# Mutating a minibinder against a DUF2383 protein

The target is a DUF2383 domain-containing protein from Alteromonadaceae.

Target sequence: MSEADPRIVALEKQFSQLHVQLFDTFSHAQSAVMTVMQTGRDIDENHDDYTQLKRDFEVTVAMYPGSDQSMQRKIIATKELATNQQTSNVHLTQVWAAAVSALSCDRMLAMIPTDLQDNPDVAGELQHKRREHLAMWQERLENP

Starting binder: SEKERLLRRIGILRRMIEFLKGNVKIMGLMLGKDNPKYKEQVAQVESLKAELSRVEAELRAVQ

Predicted structure:
């Protein structure tokens, strides 16, 4: 029965592609930290991981409709952190990756039709992931 | 000196292992623990632990 619903099949395909994109974003964030640990020096603004993660954040924010005030406050705080000269570039990459992850989970939940929102096989895991990524985003904003 | 080089390498490896252990948790959220990319990350952590043990043995040998 659930295998036959074309809306669920389409959502699973879209979510799978979005999770691969999130993994790639997160891999750039990991690479940035590993570079700093290996060299002992912060990355610069031209570093490939920095530019890619900044772009991922900007694209993801541009797609966010602004419907959740708490999300909007975290987006604003993230943009303000990026203008703070005391914030390391590698720390910015970690904040951007957390933001992209949380916002992408929120976006995926918003893609689910209303009559499917109560189906735990469709929405439940994403609600758990969104909560975990939001906590990570907040922690990184609070611990620069 | 050789001792100083080994101590720096041990420090780097320990920090890398702690960071990657945290990332493995996050990747489990993204992909699930049966995914090959997740399993590759677990293997990377184990490889770094083995390298740390080898370097610690080298340090003992030069002391």
């Amino acid at each position: 029965m659930s295998e036959a619903d074309p809306r669920i099949v389409a959502l699973e395909k879209q979510f799978s592609q979005l999770h691969v994109q999130l993994f790639d974003t997160f891999s750039h964030a990991q690479s940035a930290v590993m570079t700093v640990m290996q060299t002992g020096r912060d990355i610069d603004e031209n570093h490939d991981d920095y530019t890619q993660l900044k772009r991922d954040f900007e694209v993801t924010v541009a797609m966010y409709p602004g419907s959740d005030q708490s999300m909007q406050r975290k987006i604003i705080a993230t943009k303000e952190l990026a203008t703070n000269q005391q914030t390391s570039n590698v720390h910015l990459t970690q904040v951007w990756a957390a933001a992209v992850s949380a916002l992408s989970c929120d976006r995926m939940l918003a893609m689910i039709p209303t009559d499917l929102q109560d189906n735990p096989d469709v929405a439940g895991e994403l609600q758990h992931k969104r909560r975990e990524h939001l906590a990570m985003w907040q922690e990184r904003l609070e611990n620069p | 000196s050789e001792k100083e080089r080994l101590l720096r390498r041990i420090g780097i490896l320990r920090r890398m292992i702690e960071f990657l252990k945290g990332n493995v948790k996050i990747m489990g959220l993204m992909l699930g623990k049966d995914n090959p990319k997740y399993k590759e990350q677990v293997a990377q952590v184990e490889s770094l632990k083995a390298e740390l043990s080898r370097v610690e043995a080298e340090l003992r040998a030069v002391q």

All structures and binding effects described here are predicted by computation, not measured in a laboratory.

## The first helix and the target's M37, F26 and Q30

Round 1 makes M16K in the binder's first helix, and it ranks lower than the starting design. Methionine rests against target M34 and M37, whereas the lysine variant cannot be placed reliably. A charge probably suits these nonpolar neighbours poorly.

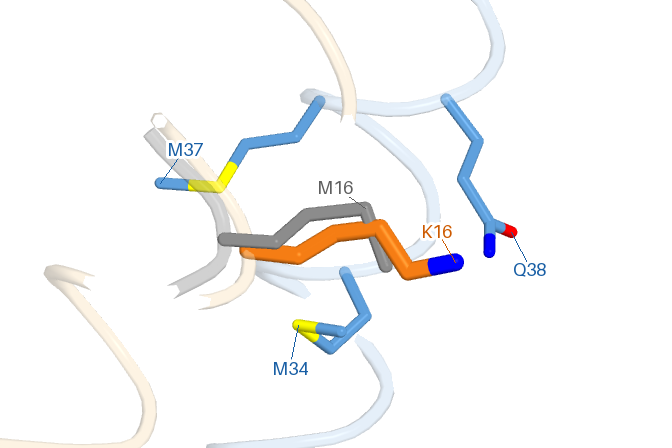
M16K overlaid on the earlier pose, with the old side chain gray, the new one orange and target M34, M37 and Q38 blue. Here and below, any dashes link polar atoms that lie close in one sampled model; the discussion ignores those that don't recur across predictions.

Round 2 tries I26F, further along the helix, which also ranks lower. Isoleucine contacts target F26 and M136, but phenylalanine yields no dependable binding geometry. Both are hydrophobic, so the ring's size or shape may be the difficulty.

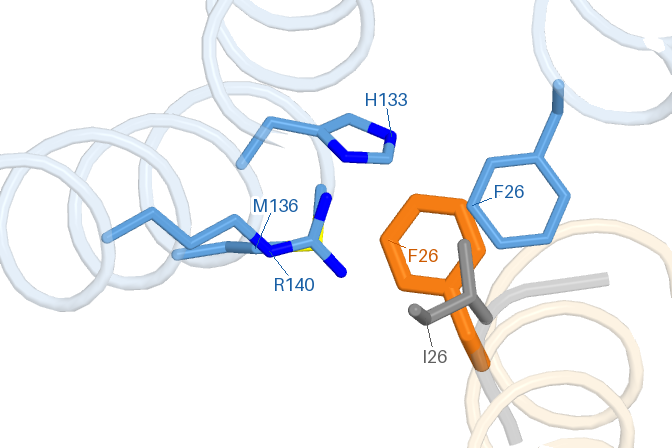
I26F on the earlier pose, near target F26, H133, M136 and R140.

With N23K, round 3 ranks lower. The asparagine hydrogen-bonds to target Q30, and a longer, charged lysine leaves the binder's placement uncertain.

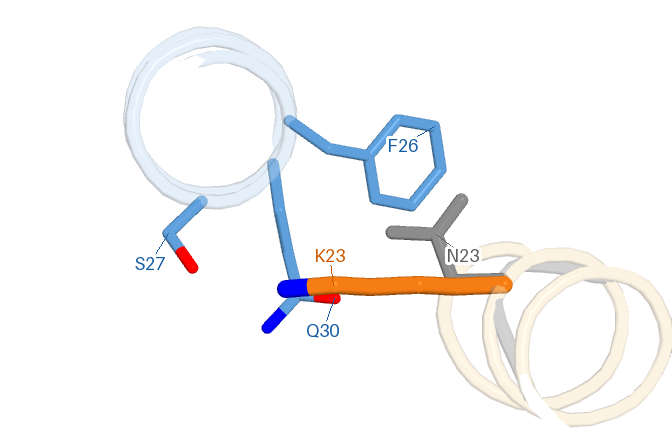
N23K on the earlier pose, beside target F26, S27 and Q30.

Round 4 tests N23Y and ranks lower too. Tyrosine could in principle hydrogen-bond to target Q30, yet no convincing complex forms. Like lysine, it may reach too far for this site.

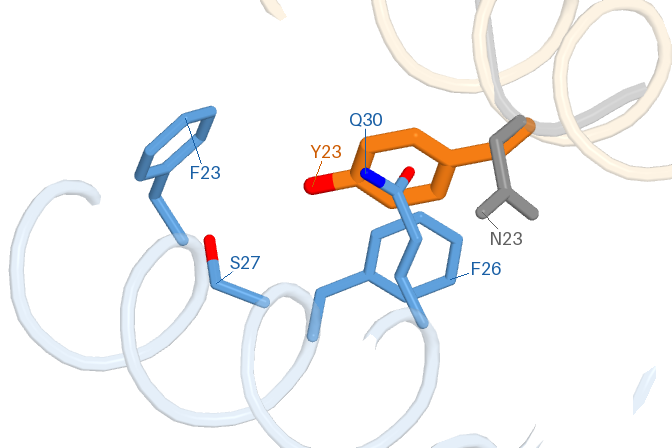
N23Y on the earlier pose, with target F23, F26, S27 and Q30.

## Around the target's F23, F26 and Q30

In round 5, K37Q in the second helix ranks lower, so the starting design remains the current lead. Lysine lies against target F23, presumably through its hydrocarbon stem. Glutamine offers less of that surface, which may be why its variant finds no settled position.

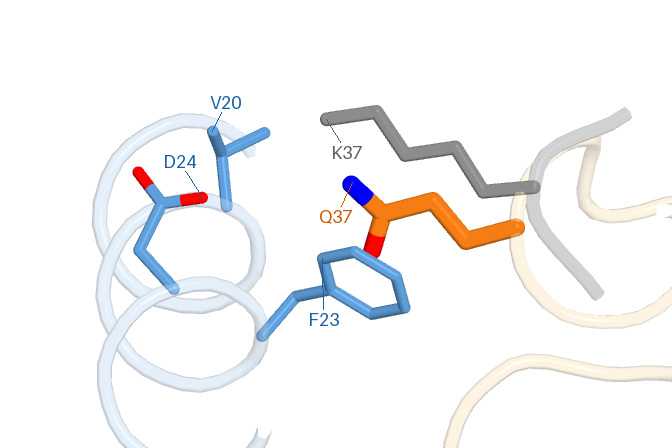
K37Q on the earlier pose, near target V20, F23 and D24.

Round 6 combines I26M, M30F and N35H. The design ranks much higher and becomes the current lead. Binder M26 keeps isoleucine's contacts with target F26 and M136 and adds E132 and H133. Binder F30 retains methionine's contacts with target L22 and F26 while reaching H19, C105, M108, K129 and H133. Position 35, in a binder loop, has no lasting target contact before or after.

The binder also shifts. Its L13 meets target M37, its M16 trades target M34 for V33, and its F19 trades target Q30 for Q94. Broader packing plausibly helps, but this round alone cannot credit any one mutation.

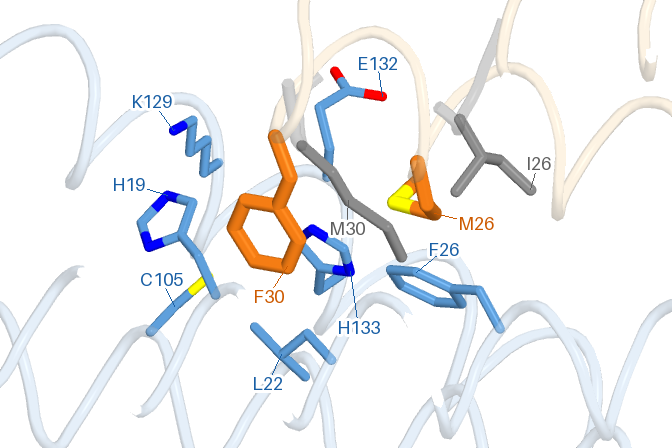
M30F and I26M among target H19, L22, F26, C105, K129, E132 and H133.

Round 7 adds Q41D in the second helix, which ranks higher and is carried forward. Glutamine both presses against target Q30 and hydrogen-bonds to it, while aspartate keeps only the bond. Binder N23 also stops packing there. A shorter, charged acceptor may suit the target's amide better.

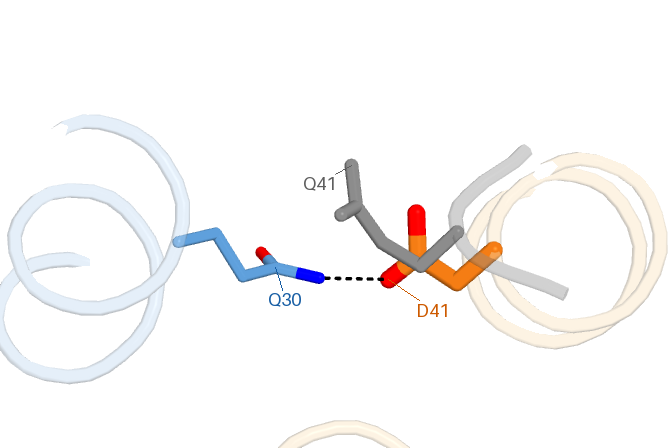
Q41D beside target Q30.

## The first helix between the target's M37 and M136

F19I, in round 8, ranks far lower than the current lead. Isoleucine preserves the packing with target V33 and Q94 and the backbone hydrogen bond to R140, but misses H91. Binder I12, M16 and L29 also lose target G40, V90 and K129, respectively. The aromatic ring may help seat the whole helix.

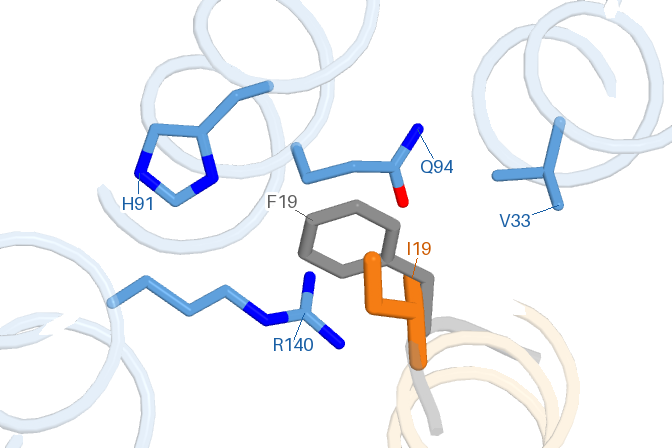
F19I with target V33, H91, Q94 and R140.

Round 9 reverses an earlier mutation with M26I and ranks much lower. Isoleucine still touches target F26, H133 and M136 but not E132, and binder F30 loses target M108. This isolates a benefit of M26, probably the reach of its flexible, unbranched chain.

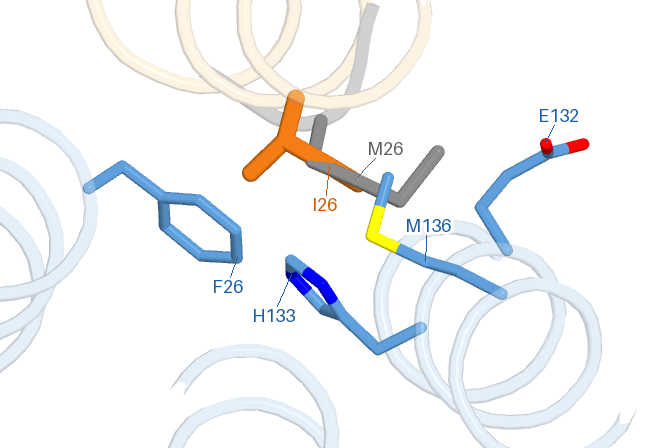
M26I amid target F26, E132, H133 and M136.

In round 10, R9G near the start of the helix ranks far lower. Arginine hydrogen-bonds to the backbone of target M37, and with glycine the binder has no trustworthy placement. Glycine removes the side chain and tends to destabilize helices, so either effect could matter.

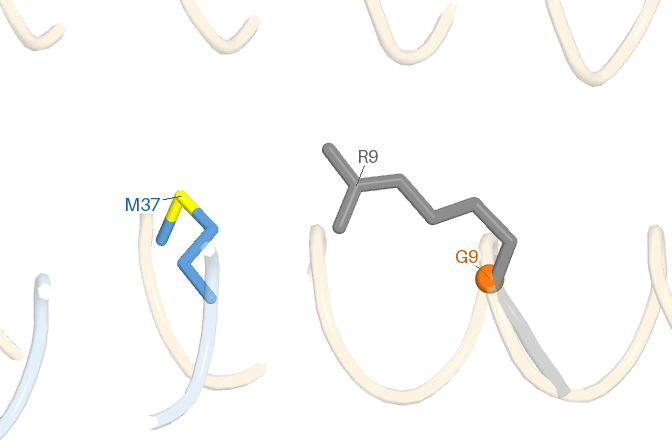
R9G on the earlier pose, next to target M37.

Round 11 brings R9L, G22S and N23T together, and the combination ranks much lower. In the current lead, R9 bonds to the backbone of target M37, and G22 just grazes target M136 and R140. Binder N23 now sits against target F26 and hydrogen-bonds to Q94 and R140. The variant's arrangement is unresolved. Lost hydrogen bonds or crowding at position 22 could contribute, but the effects cannot be separated.

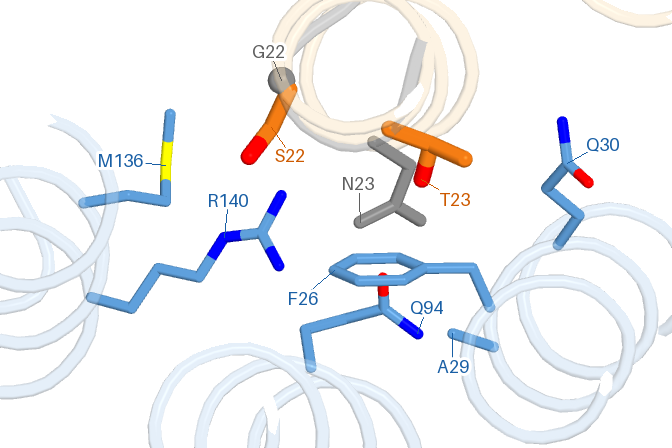
N23T and G22S on the earlier pose, near target F26, Q30, Q94, M136 and R140.

## The end of the first helix, by the target's L22 and E132

Round 12 makes F30L, which ranks higher and gives the new current lead. Leucine keeps target H19 and L22, gains F23, and gives up C105, M108, K129 and H133. Elsewhere, binder N23 regains packing with target Q30, while binder L29 and K37 leave target K129 and F23, respectively. Leucine may fit more comfortably, although the contacts alone do not explain the gain.

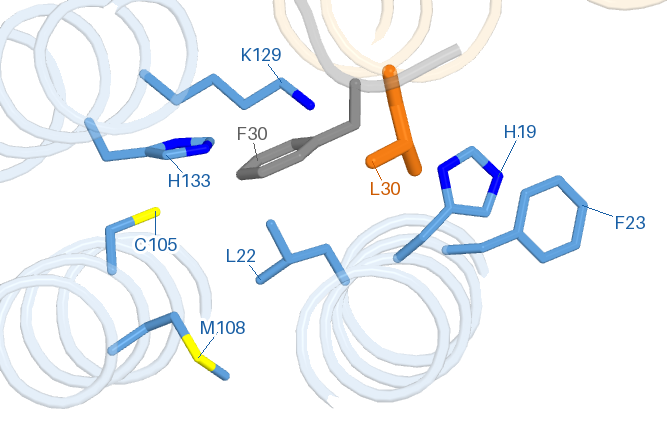
F30L among target H19, L22, F23, C105, M108, K129 and H133.

L29K follows in round 13 and ranks lower. Lysine lies against target E132 as leucine does and adds a salt bridge to it, but binder K25 loses its own bridge to that glutamate. The mutation seems merely to relocate a charge pair while putting like charges close together.

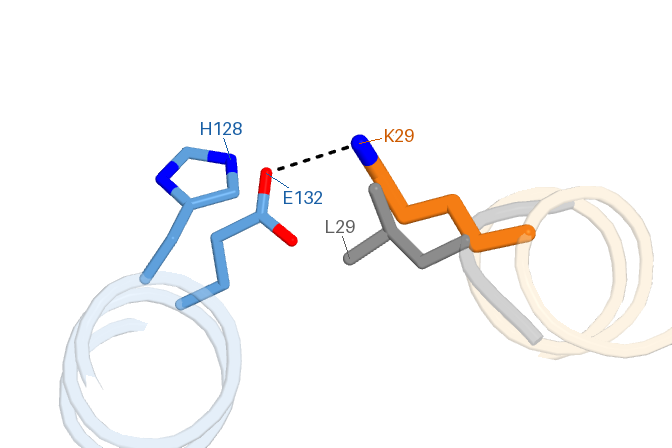
L29K near target H128 and E132.

## Near the target's V33, V90 and H91

For round 14, M16F ranks far lower. Phenylalanine touches the same target residues as methionine: V33, V36, M37 and V90. Binder R15 gains a salt bridge to target E139, and binder L20 gains target V33 and M34. However, binder R9 loses its bond to the backbone of target M37, and binder I12 and N23 stop packing against target G40 and Q30, respectively. The rigid ring may disturb how the helix sits.

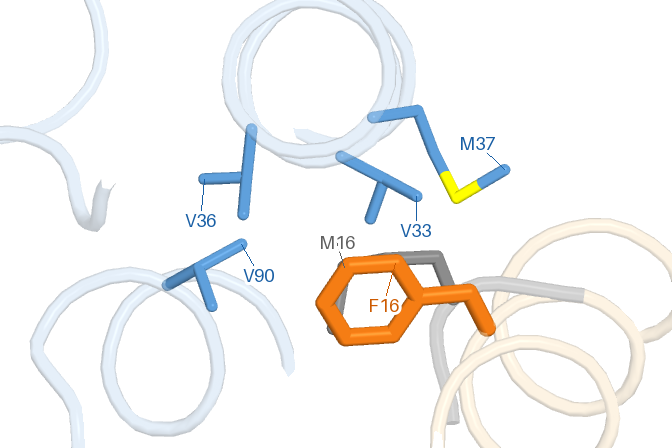
M16F with target V33, V36, M37 and V90.

Round 15 introduces R15V, and the design ranks much lower. Arginine only brushes target H91 and P144, whereas valine meets target I8, L11 and I112 in a different binding arrangement. A hydrophobic residue at the interface edge may encourage a competing placement.

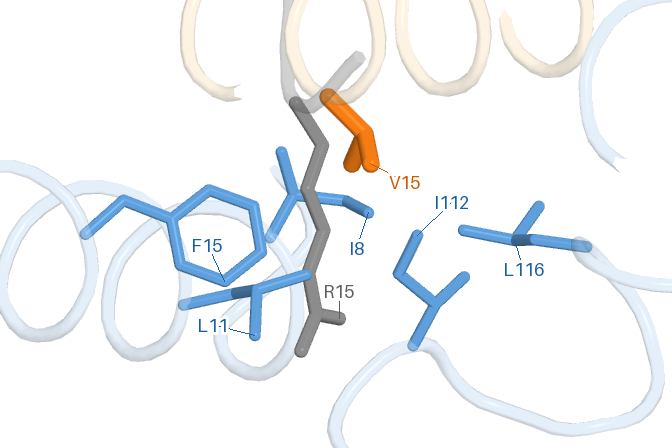
R15V with the old binder overlaid on the new pose, near target I8, L11, F15, I112 and L116.

In round 16, M16W ranks far lower. Methionine's packing among target V33, V36, M37 and V90 gives way to an ill-defined complex. Taken with lysine and phenylalanine, tryptophan suggests that this site prefers a side chain both nonpolar and slender.

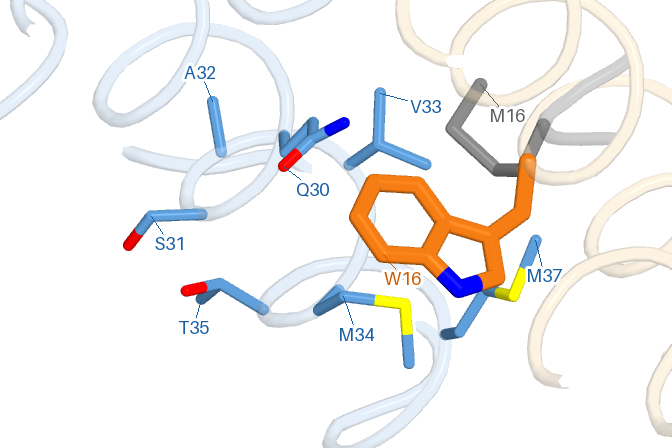
M16W on the earlier pose, near target Q30, V33, M34 and M37.

## Beside the target's L22 and F26

With L30P, round 17 ranks much lower. Leucine covers target H19, L22 and F23, while the proline variant cannot be positioned with confidence. Proline has less reach and lacks a backbone amide hydrogen, so it probably disrupts both packing and helix.

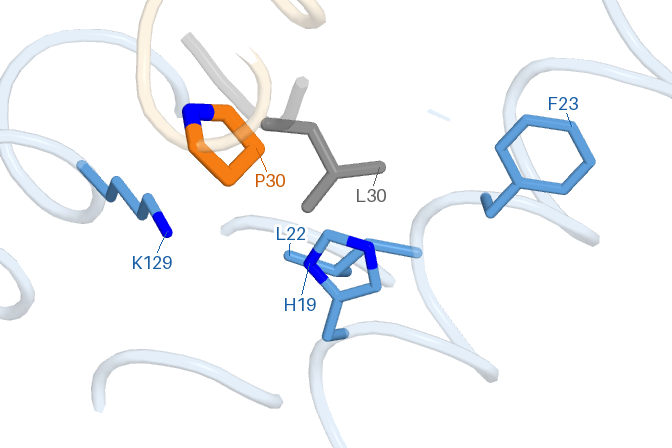
L30P on the earlier pose, with target H19, L22, F23 and K129.

Round 18 tests M26F, which ranks far lower. Both side chains touch target F26, E132, H133 and M136, so the contacts do not explain the drop. As in round 2, a rigid ring may fit this space poorly.

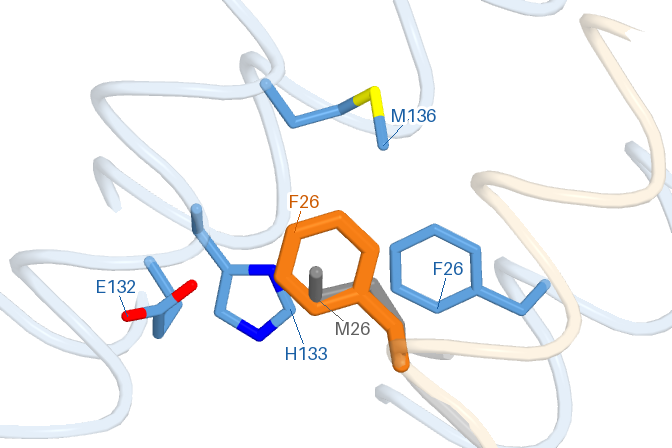
M26F amid target F26, E132, H133 and M136.

## The whole interface

The best design comes from round 12. It carries I26M, M30L, N35H and Q41D and ranks much higher than the start, with a confidently predicted interface.

Final binder: SEKERLLRRIGILRRMIEFLKGNVKMMGLLLGKDHPKYKEDVAQVESLKAELSRVEAELRAVQ

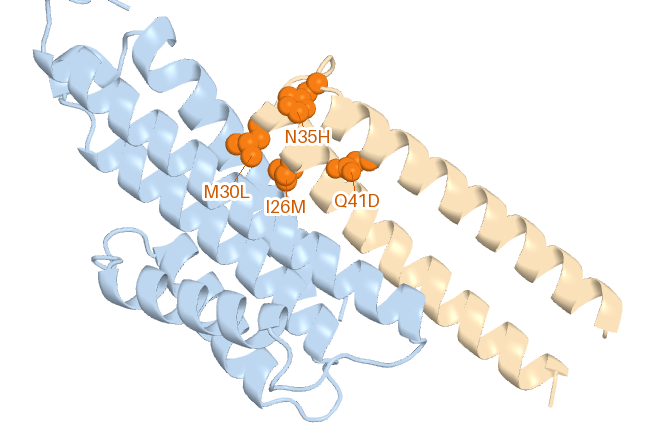
The final complex, with the target pale blue, the binder pale orange and side chains that differ from the start as orange spheres.

The predictions favor a binder helix whose hydrophobic side chains match the target in shape. Flexible methionine suits position 16, against target V33, V36, M37 and V90, and position 26, against target F26, E132, H133 and M136. Position 19 prefers phenylalanine to isoleucine beside target V33, H91 and Q94. Position 30 prefers leucine, against target H19, L22 and F23, even though phenylalanine reaches further.

Polar contacts complete the modelled interface. Binder R9 bonds to the backbone of target M37, binder N23 to target Q94 and R140, and binder K37 and D41 to target Q30, while binder K25 pairs with target E132.

The predictions argue against aromatic rings at binder positions 16 and 26, isoleucine at 26, lysine at 16 or 29, and long side chains at 23. They also disfavor glycine at 9, valine at 15, proline at 30 and glutamine at 37.